The binder covered a surface of Phytoplasma IscU formed by the N-terminal tail, the helix that follows it and a partly aromatic patch farther along the chain. This surface mixes exposed hydrophobic side chains with charged and polar ones. All structures and binding effects described here were predicted by computation, and none was measured experimentally.

Target sequence: MLEINKLYRDLIIKHYQEPQNWGLSQDPDFINITNKNVSCGDSISLQIKILNSKLIDIKYETQACAICCASASLMSINFKNIEISKILEKINHFLAMINNQMYDETQLDKELLLFKHFINFPGRVTCISLPWKSLQELIKTHNKKSY

Starting binder sequence: HLSPEDKAEEREVFDEVYDLVDEAKKNSKNAEEFKKAFQAIRAEVLRKYPDFAERIGERRFERVGLGGYANMAIEQLELKEAQ

Backbone model:
Amino acid sequence: MLEINKLYRDLIIKHYQEPQNWGLSQDPDFINITNKNVSCGDSISLQIKILNSKLIDIKYETQACAICCASASLMSINFKNIEISKILEKINHFLAMINNQMYDETQLDKELLLFKHFINFPGRVTCISLPWKSLQELIKTHNKKSY
Amino acid sequence: HLSPEDKAEEREVFDEVYDLVDEAKKNSKNAEEFKKAFQAIRAEVLRKYPDFAERIGERRFERVGLGGYANMAIEQLELKEAQ
């Protein structure tokens, strides 16, 4: 049955129209990544600032569908002042959730559970995943430079 | 940045398209019939909301998530056809 709860439709539209943490910074302390989803054309430029192994700031800009924009906005508000190892753990649970794999629901804020409604739609899962995979890649690249 | 009026209009468009797509899915026998219905929905919405249409252009209608909802309906109808 194709039905998105009215509440979840409103949440997607809100974060599309009023995205949190949107707008790239010129501060050289940000590390950055740009990724594009070739299949749907969605793109994200993502910046984070890491201090003492914590994500202390996050900025981004998207050119993407409403669902991807909402995913990026919701992601961005969940991780400020969180240790990067814990962020990676939470990303794994989110990606497992939208790929219909085992995950710990208590690791994810309730608003993020709206994305479960898209697990049977691979094109939507790809869009939803883009911000989260980009953050994961950016953190992992940062950690590799430490070696 | 959209004005409050443009945001409210955009919200109204999203709600209307979602409802029209849900109805078209219920009334369509298969994905091909739904695709025709969706093209009519798209054309009517762009006509009804000329300021919205100008802001997004025809090819951006699908990218703002409205075509994505239609694609979900198509996928469900195609799955039903395969059963």
């Amino acid at each position: 049955m194709l039905e998105i709860n009215k509440l979840y439709r409103d949440l997607i539209i809100k974060h599309y129209q009023e995205p949190q943490n949107w707008g790239l910074s010129q501060d050289p302390d940000f590390i950055n990544i740009t990724n594009k989803n070739v299949s749907c054309g969605d793109s994200i430029s993502l910046q984070i600032k890491i201090l003492n192994s914590k994500l202390i700031d996050i900025k981004y800009e998207t050119q993407a569908c409403a669902i991807c924009c909402a995913s990026a906005s919701l992601m961005s508000i969940n991780f400020k002042n969180i240790e990067i190892s814990k962020i990676l753990e939470k990303i794994n649970h989110f990606l497992a959730m939208i790929n219909n794999q085992m995950y710990d629901e208590t690791q994810l804020d309730k608003e993020l559970l709206l994305f479960k409604h898209f697990i049977n739609f691979p094109g939507r899962v790809t869009c939803i995943s883009l911000p989260w995979k980009s953050l994961q890649e950016l953190i992992k690249t940062h950690n590799k430079k430490s070696y | 940045h959209l004005s409050p009026e443009d945001k409210a209009e955009e919200r109204e468009v999203f709600d209307e398209v979602y409802d029209l797509v849900d109805e078209a899915k219920k009334n369509s026998k298969n994905a091909e019939e739904f695709k025709k219905a969706f093209q009519a929905i798209r054309a009517e919405v762009l006509r009804k909301y000329p300021d919205f249409a100008e802001r997004i252009g025809e090819r951006r209608f699908e990218r703002v998530g409205l075509g994505g909802y239609a694609n979900m309906a198509i996928e469900q109808l195609e799955l039903k056809e395969a059963q």

The 83-residue minibinder engaged the target through helices 1 and 4. Along helix 1, Lys7 and Glu10 hydrogen-bonded to target Gln17, Arg11 and Phe14 lay against target Ile13, and Asp15 and Asp19 paired with target Lys6 and Arg9, respectively. On helix 4, Tyr69, Met72 and Gln76 covered a patch including target Leu2, Ile4, Phe118 and Phe121. Each mutant was made from, and compared with, the best binder so far, termed the template.

## Mutant 1: E10N and Q76M

Predicted binding with E10N and Q76M worsened. In the template, Glu10 hydrogen-bonded to target Gln17 and Gln76 rested on target Phe121. The shorter asparagine may have failed to reach its partner, but the mutant could not be placed reliably, and the two effects were not separated.

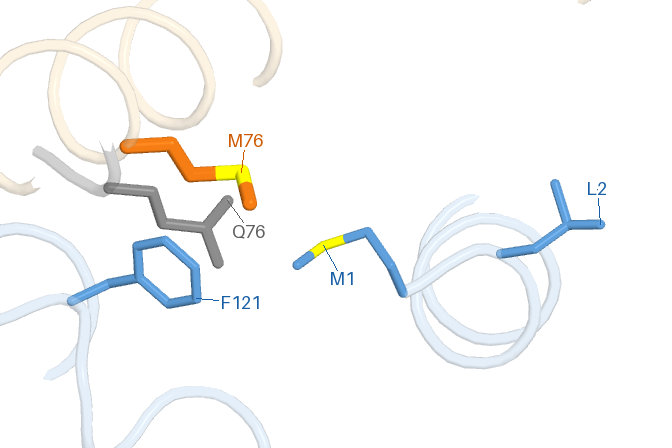
Q76M near target Met1, Leu2 and Phe121, with the old side chain in gray, the new one in orange and target residues in blue. Throughout, dashed lines are the polar contacts of just the one model drawn; some don't hold up in repeat predictions, and the text doesn't count them.

## Mutant 2: R11E and F14Y

With R11E and F14Y, the modelled interaction was undermined. Binder Arg11 had formed a salt bridge with target Asp10, while binder Phe14 contacted target Ile13 and Tyr16. Charge reversal could have introduced repulsion, and the added hydroxyl may have suited its hydrophobic neighbours poorly. No dependable structure was available to test either idea.

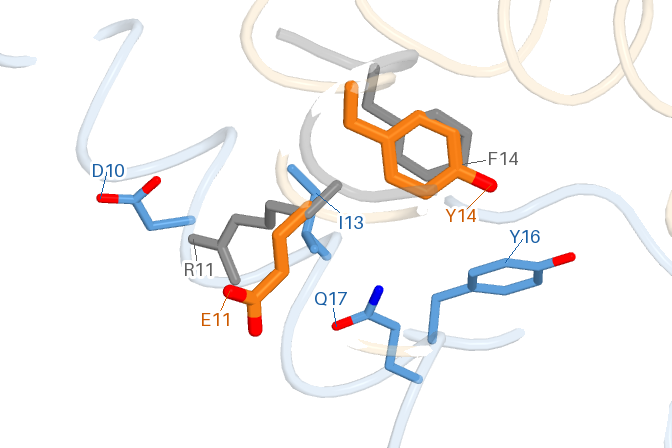
R11E and F14Y with target Asp10, Ile13, Tyr16 and Gln17.

## Mutant 3: F14V and Q76L

The predicted affinity of the F14V/Q76L mutant came out about even with the template's. Binder Val14 retained target Ile13 but lost Tyr16, and binder Leu76 took over the contact with target Phe121. An aromatic ring at position 14 thus appeared dispensable in this pairing. The template was kept.

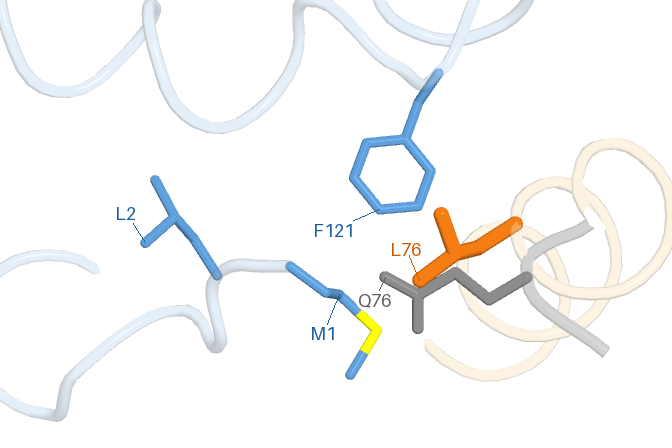
Q76L with target Met1, Leu2 and Phe121.

## Mutant 4: K7Y

For K7Y, computed binding went down. Binder Lys7 had contacted target Gln17 and formed a salt bridge with target Glu18. Neutral tyrosine cannot replace that charge pair, a plausible cause of the decline, although the mutant's binding mode remained uncertain.

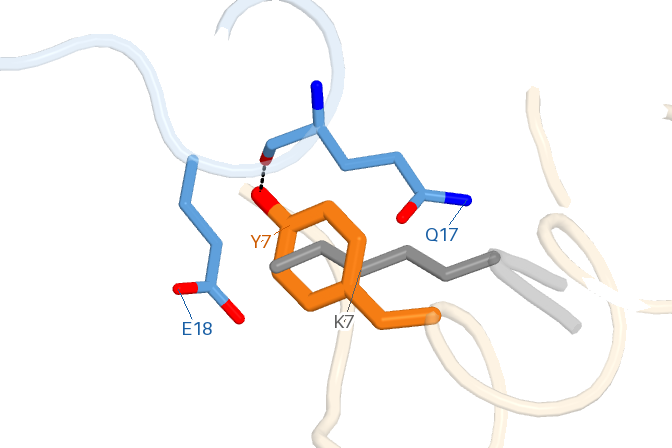
K7Y with target Gln17 and Glu18.

## Mutant 5: F14L and D15A

Binding with F14L and D15A was predicted to hold. Binder Leu14 made no consistent contact, and Ala15 gave up the salt bridge to target Lys6 while removing a negative charge near target Asp10. New contacts, including binder Arg60 to target Tyr16 and binder Arg63 to target Asp42, may have offset the losses. Neither mutation was retained.

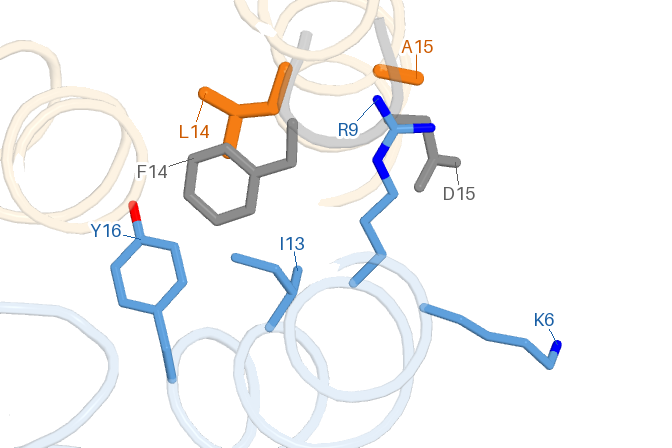
D15A and F14L with target Lys6, Arg9, Ile13 and Tyr16.

## Mutant 6: G68L

Owing to G68L, the modelled interaction was greatly reinforced. Binder Gly68 had only grazed target Arg124, whereas leucine reached from helix 4 to target Ile67. It probably filled a vacant hydrophobic space and may also have steadied the helix. Elsewhere, binder Tyr18 gained contact with target Leu2 and hydrogen bonds to the backbone of target Glu3 and Ile4, while binder Asp19 lost its salt bridge. This mutant became the template.

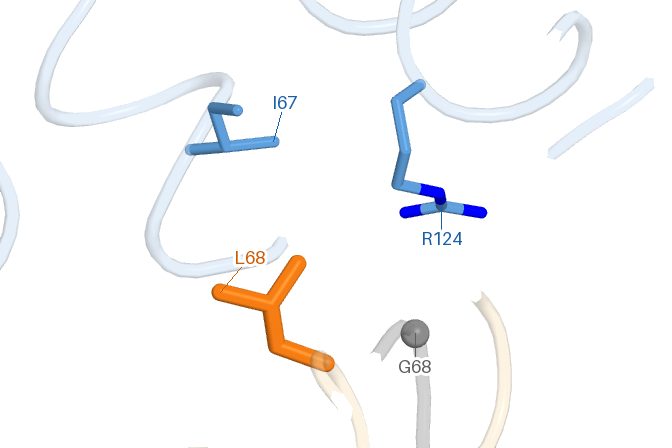
G68L with target Ile67 and Arg124.

## Mutant 7: E10D

Set against the new template, the E10D mutant came out far behind in predicted affinity, and no reliable complex emerged. Aspartate keeps the charge but is one methylene shorter, suggesting that binder Glu10 needed its full reach to hydrogen-bond with target Gln17. Aspartate's lower helix propensity may also have contributed.

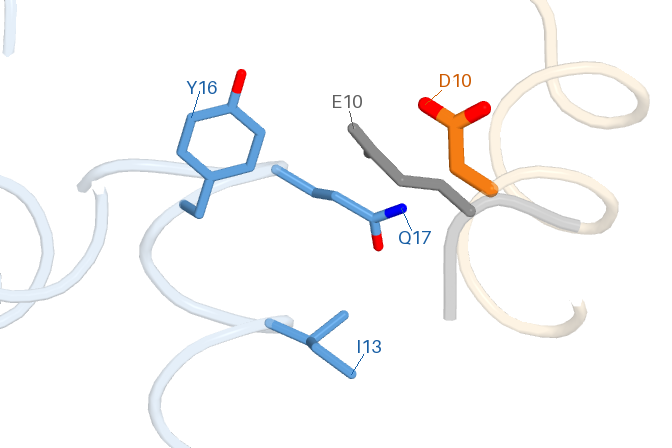
E10D with target Ile13, Tyr16 and Gln17.

## Mutant 8: K25V and F38E

For K25V and F38E, computed binding went up. Binder Val25 only brushed target Met1 and Leu2, and position 38, on helix 2, had no stable target contact before or after. Binder Val21 gained packing against target Leu2, while binder Gln76 loosened from target Phe121. These shifts did not clearly explain the gain. Both mutations were carried forward.

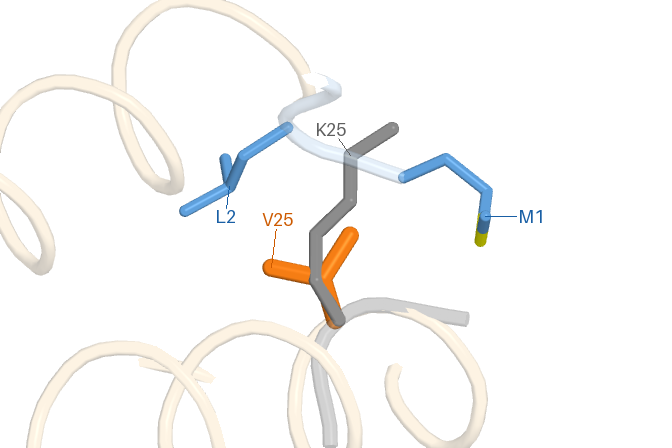
K25V with target Met1 and Leu2.

## Mutant 9: Y18F and V64I

Predicted binding with Y18F and V64I worsened. Binder Phe18 still lay against target Leu2 and Arg9 but, lacking the hydroxyl, lost the hydrogen bonds to the backbone of target Glu3 and Ile4. Binder Ile64 kept target Tyr16 and added Ile13. The missing hydrogen bonds were a likely cause, although extra bulk at position 64 could also have mattered.

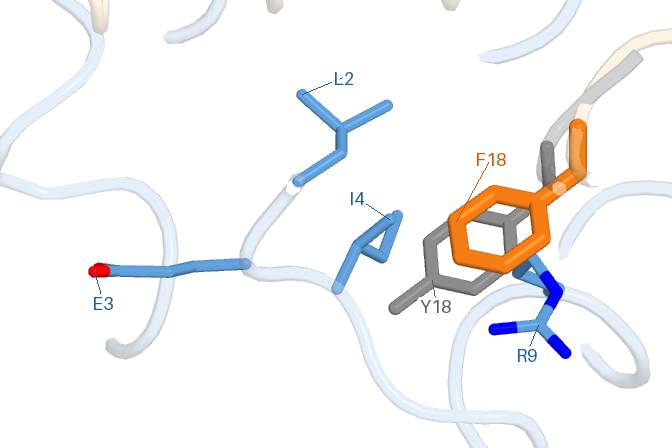
Y18F with target Leu2, Glu3, Ile4 and Arg9.

## Mutant 10: Y18R and Q76F

With Y18R and Q76F, the modelled interaction was severely undermined, and the binder had no trustworthy placement. Arginine removed the ring that had bridged target Leu2 and Arg9 and may have been repelled by the latter. Binder Gln76 had made only glancing contacts, but a cost from phenylalanine could not be excluded.

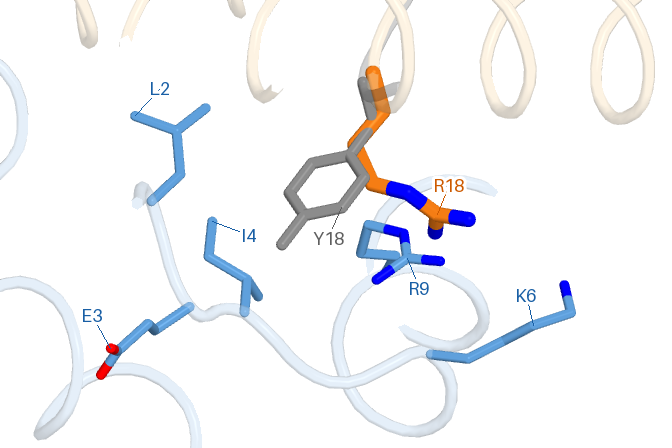
Y18R, laid onto the earlier design's pose, with target Leu2, Glu3, Ile4, Lys6 and Arg9.

## Mutant 11: V25I and R60D

The predicted affinity of the V25I/R60D mutant fell behind the template's. Binder Ile25 settled against target Leu2, but binder Asp60 lost the contact that the longer arginine had made with target Tyr16. Packing of binder Arg11 on target Gln17 and binder Glu75 on target Gly123 also disappeared. These losses may have outweighed the gain at the tail.

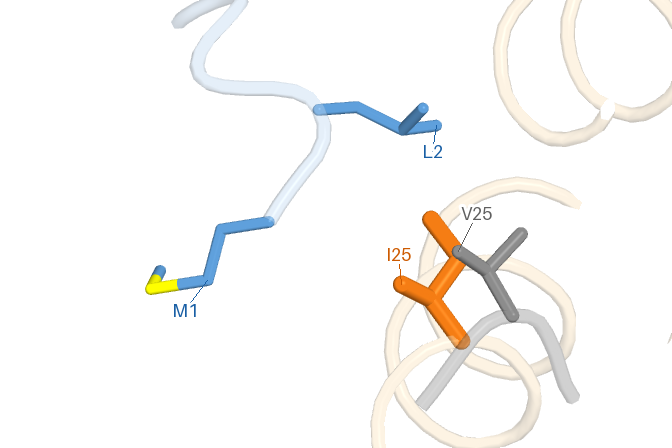
V25I with target Met1 and Leu2.

## Mutant 12: E10D and L68T

For E10D and L68T, computed binding went down sharply. Binder Asp10 scarcely reached target Gln17 and made no hydrogen bond to it, and binder Arg11 lost its hold on target Ile13 and Gln17. The smaller, more polar Thr68 still contacted target Ile67. Because E10D alone had been very damaging, it could have accounted for much of the decline.

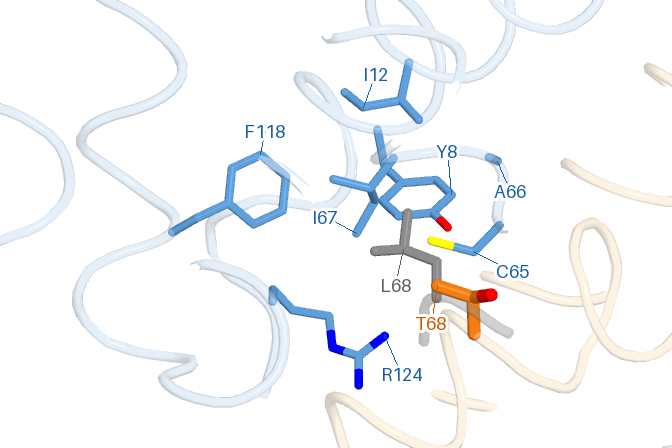
L68T with target Ile12, Cys65, Ala66, Ile67, Phe118 and Arg124.

## Mutant 13: Y18W and K26D

Binding with Y18W and K26D was predicted to worsen. Binder Trp18 kept target Arg9 but lost Leu2 and the backbone hydrogen bonds to Glu3 and Ile4. Binder Asp26 gained a hydrogen bond to the backbone of target Met1. The larger ring apparently could not reproduce tyrosine's fit against the tail.

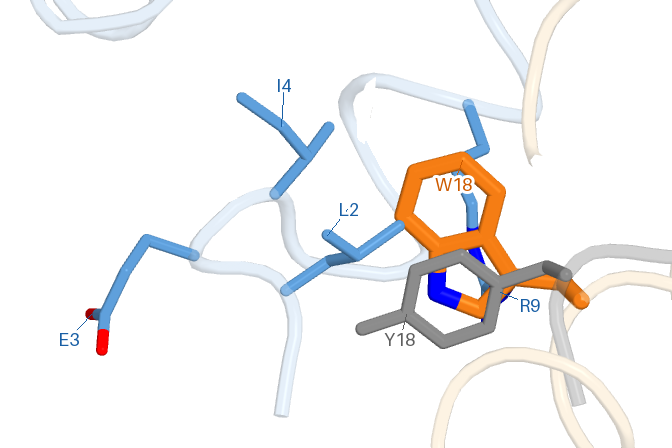
Y18W with target Leu2, Glu3, Ile4 and Arg9.

## Mutant 14: V21E and L68I

V21E and L68I together undermined the modelled interaction. Binder Glu21 largely withdrew from target Leu2, whereas binder Ile68 touched target Cys65, Ala66 and Ile67. A carboxylate beside a hydrophobic residue, or a β-branched side chain within helix 4, could have been unfavorable despite the wider contact.

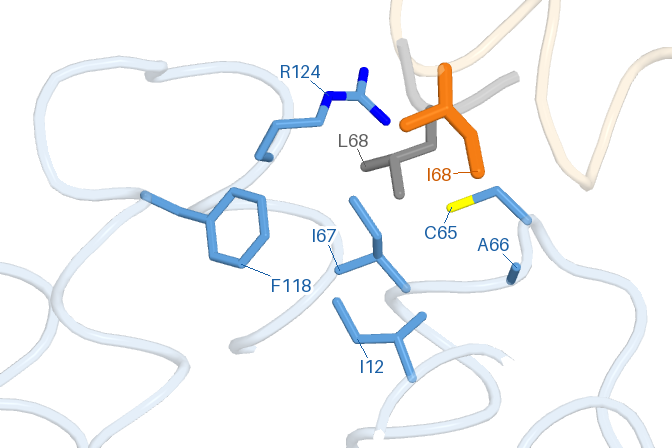
L68I with target Ile12, Cys65, Ala66, Ile67, Phe118 and Arg124.

## Mutant 15: Y69F

The Y69F mutant came out roughly level with the template in predicted affinity. Binder Phe69 retained target Leu2 and Arg9 but lost Ile4. The hydroxyl at this position therefore seemed to contribute little, and the template was unchanged.

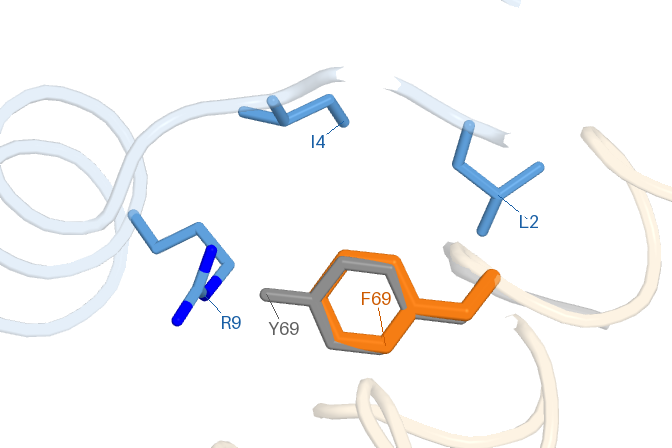
Y69F with target Leu2, Ile4 and Arg9.

## Mutant 16: R63K and V64G

For R63K and V64G, computed binding went up. Binder Lys63 preserved arginine's contacts with target Ala64 and Cys65, and added a salt bridge to target Asp42, a hydrogen bond to the backbone of target Cys40 and a main-chain hydrogen bond with target Ala66. Binder Gly64 gave up most of valine's contact with target Tyr16, to which binder Arg60 gained a hydrogen bond. Removing the valine side chain may have let helix 4 settle closer, but neither mutation was tested alone. Both were retained.

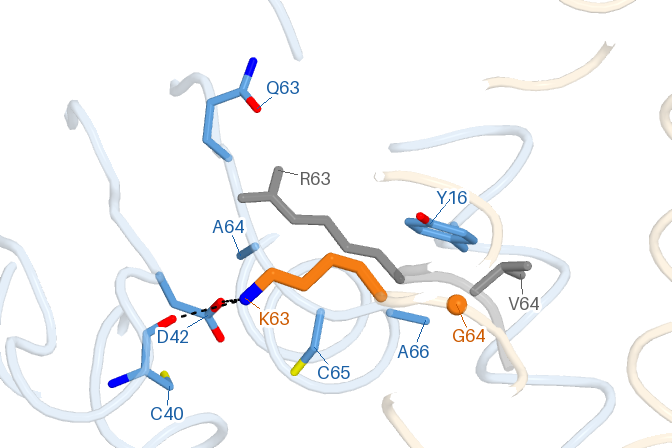
R63K and V64G with target Tyr16, Cys40, Asp42, Ala64, Cys65 and Ala66.

## Final design

Mutant 16 was the best design overall. It carried K25V, F38E, R63K, V64G and G68L, had a confidently modelled interface and was predicted to bind far better than the starting design.

Final binder sequence: HLSPEDKAEEREVFDEVYDLVDEAVKNSKNAEEFKKAEQAIRAEVLRKYPDFAERIGERRFEKGGLGLYANMAIEQLELKEAQ

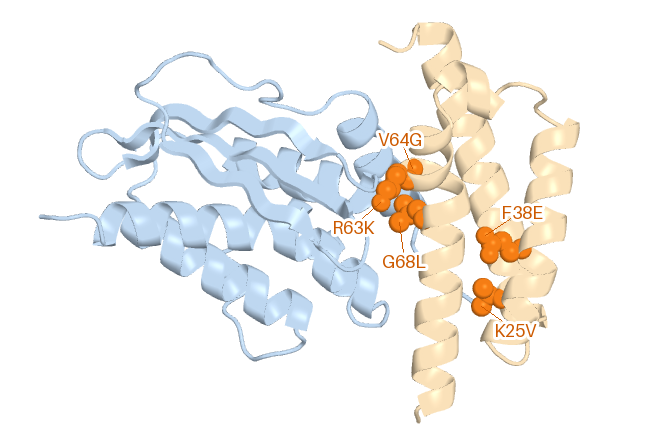
The final complex, with the target in pale blue, the binder in pale orange and side chains that differ from the start as orange spheres.

## Preferences of the target

On binder helix 1, the predictions favored long polar side chains facing target Gln17 and its neighbours: Lys7, Arg11 and especially Glu10. They also favored tyrosine at position 18, which combined packing with hydrogen bonds to the backbone of the target's tail. On helix 4, they favored leucine at 68 against target Ile67, and lysine at 63 together with glycine at 64 near target Asp42 and Ala66. Binder Met72 and Glu75 covered the patch around target Phe121 and Arg124 but were never varied.

Binder position 69 tolerated phenylalanine, and position 14 accepted smaller hydrophobic residues in the pairs tested. The predictions argued against shortening Glu10 or replacing Lys7 with tyrosine. On the less direct evidence of double mutants, they also disfavored replacing Tyr18 or introducing acidic residues at binder positions 11, 21 and 60.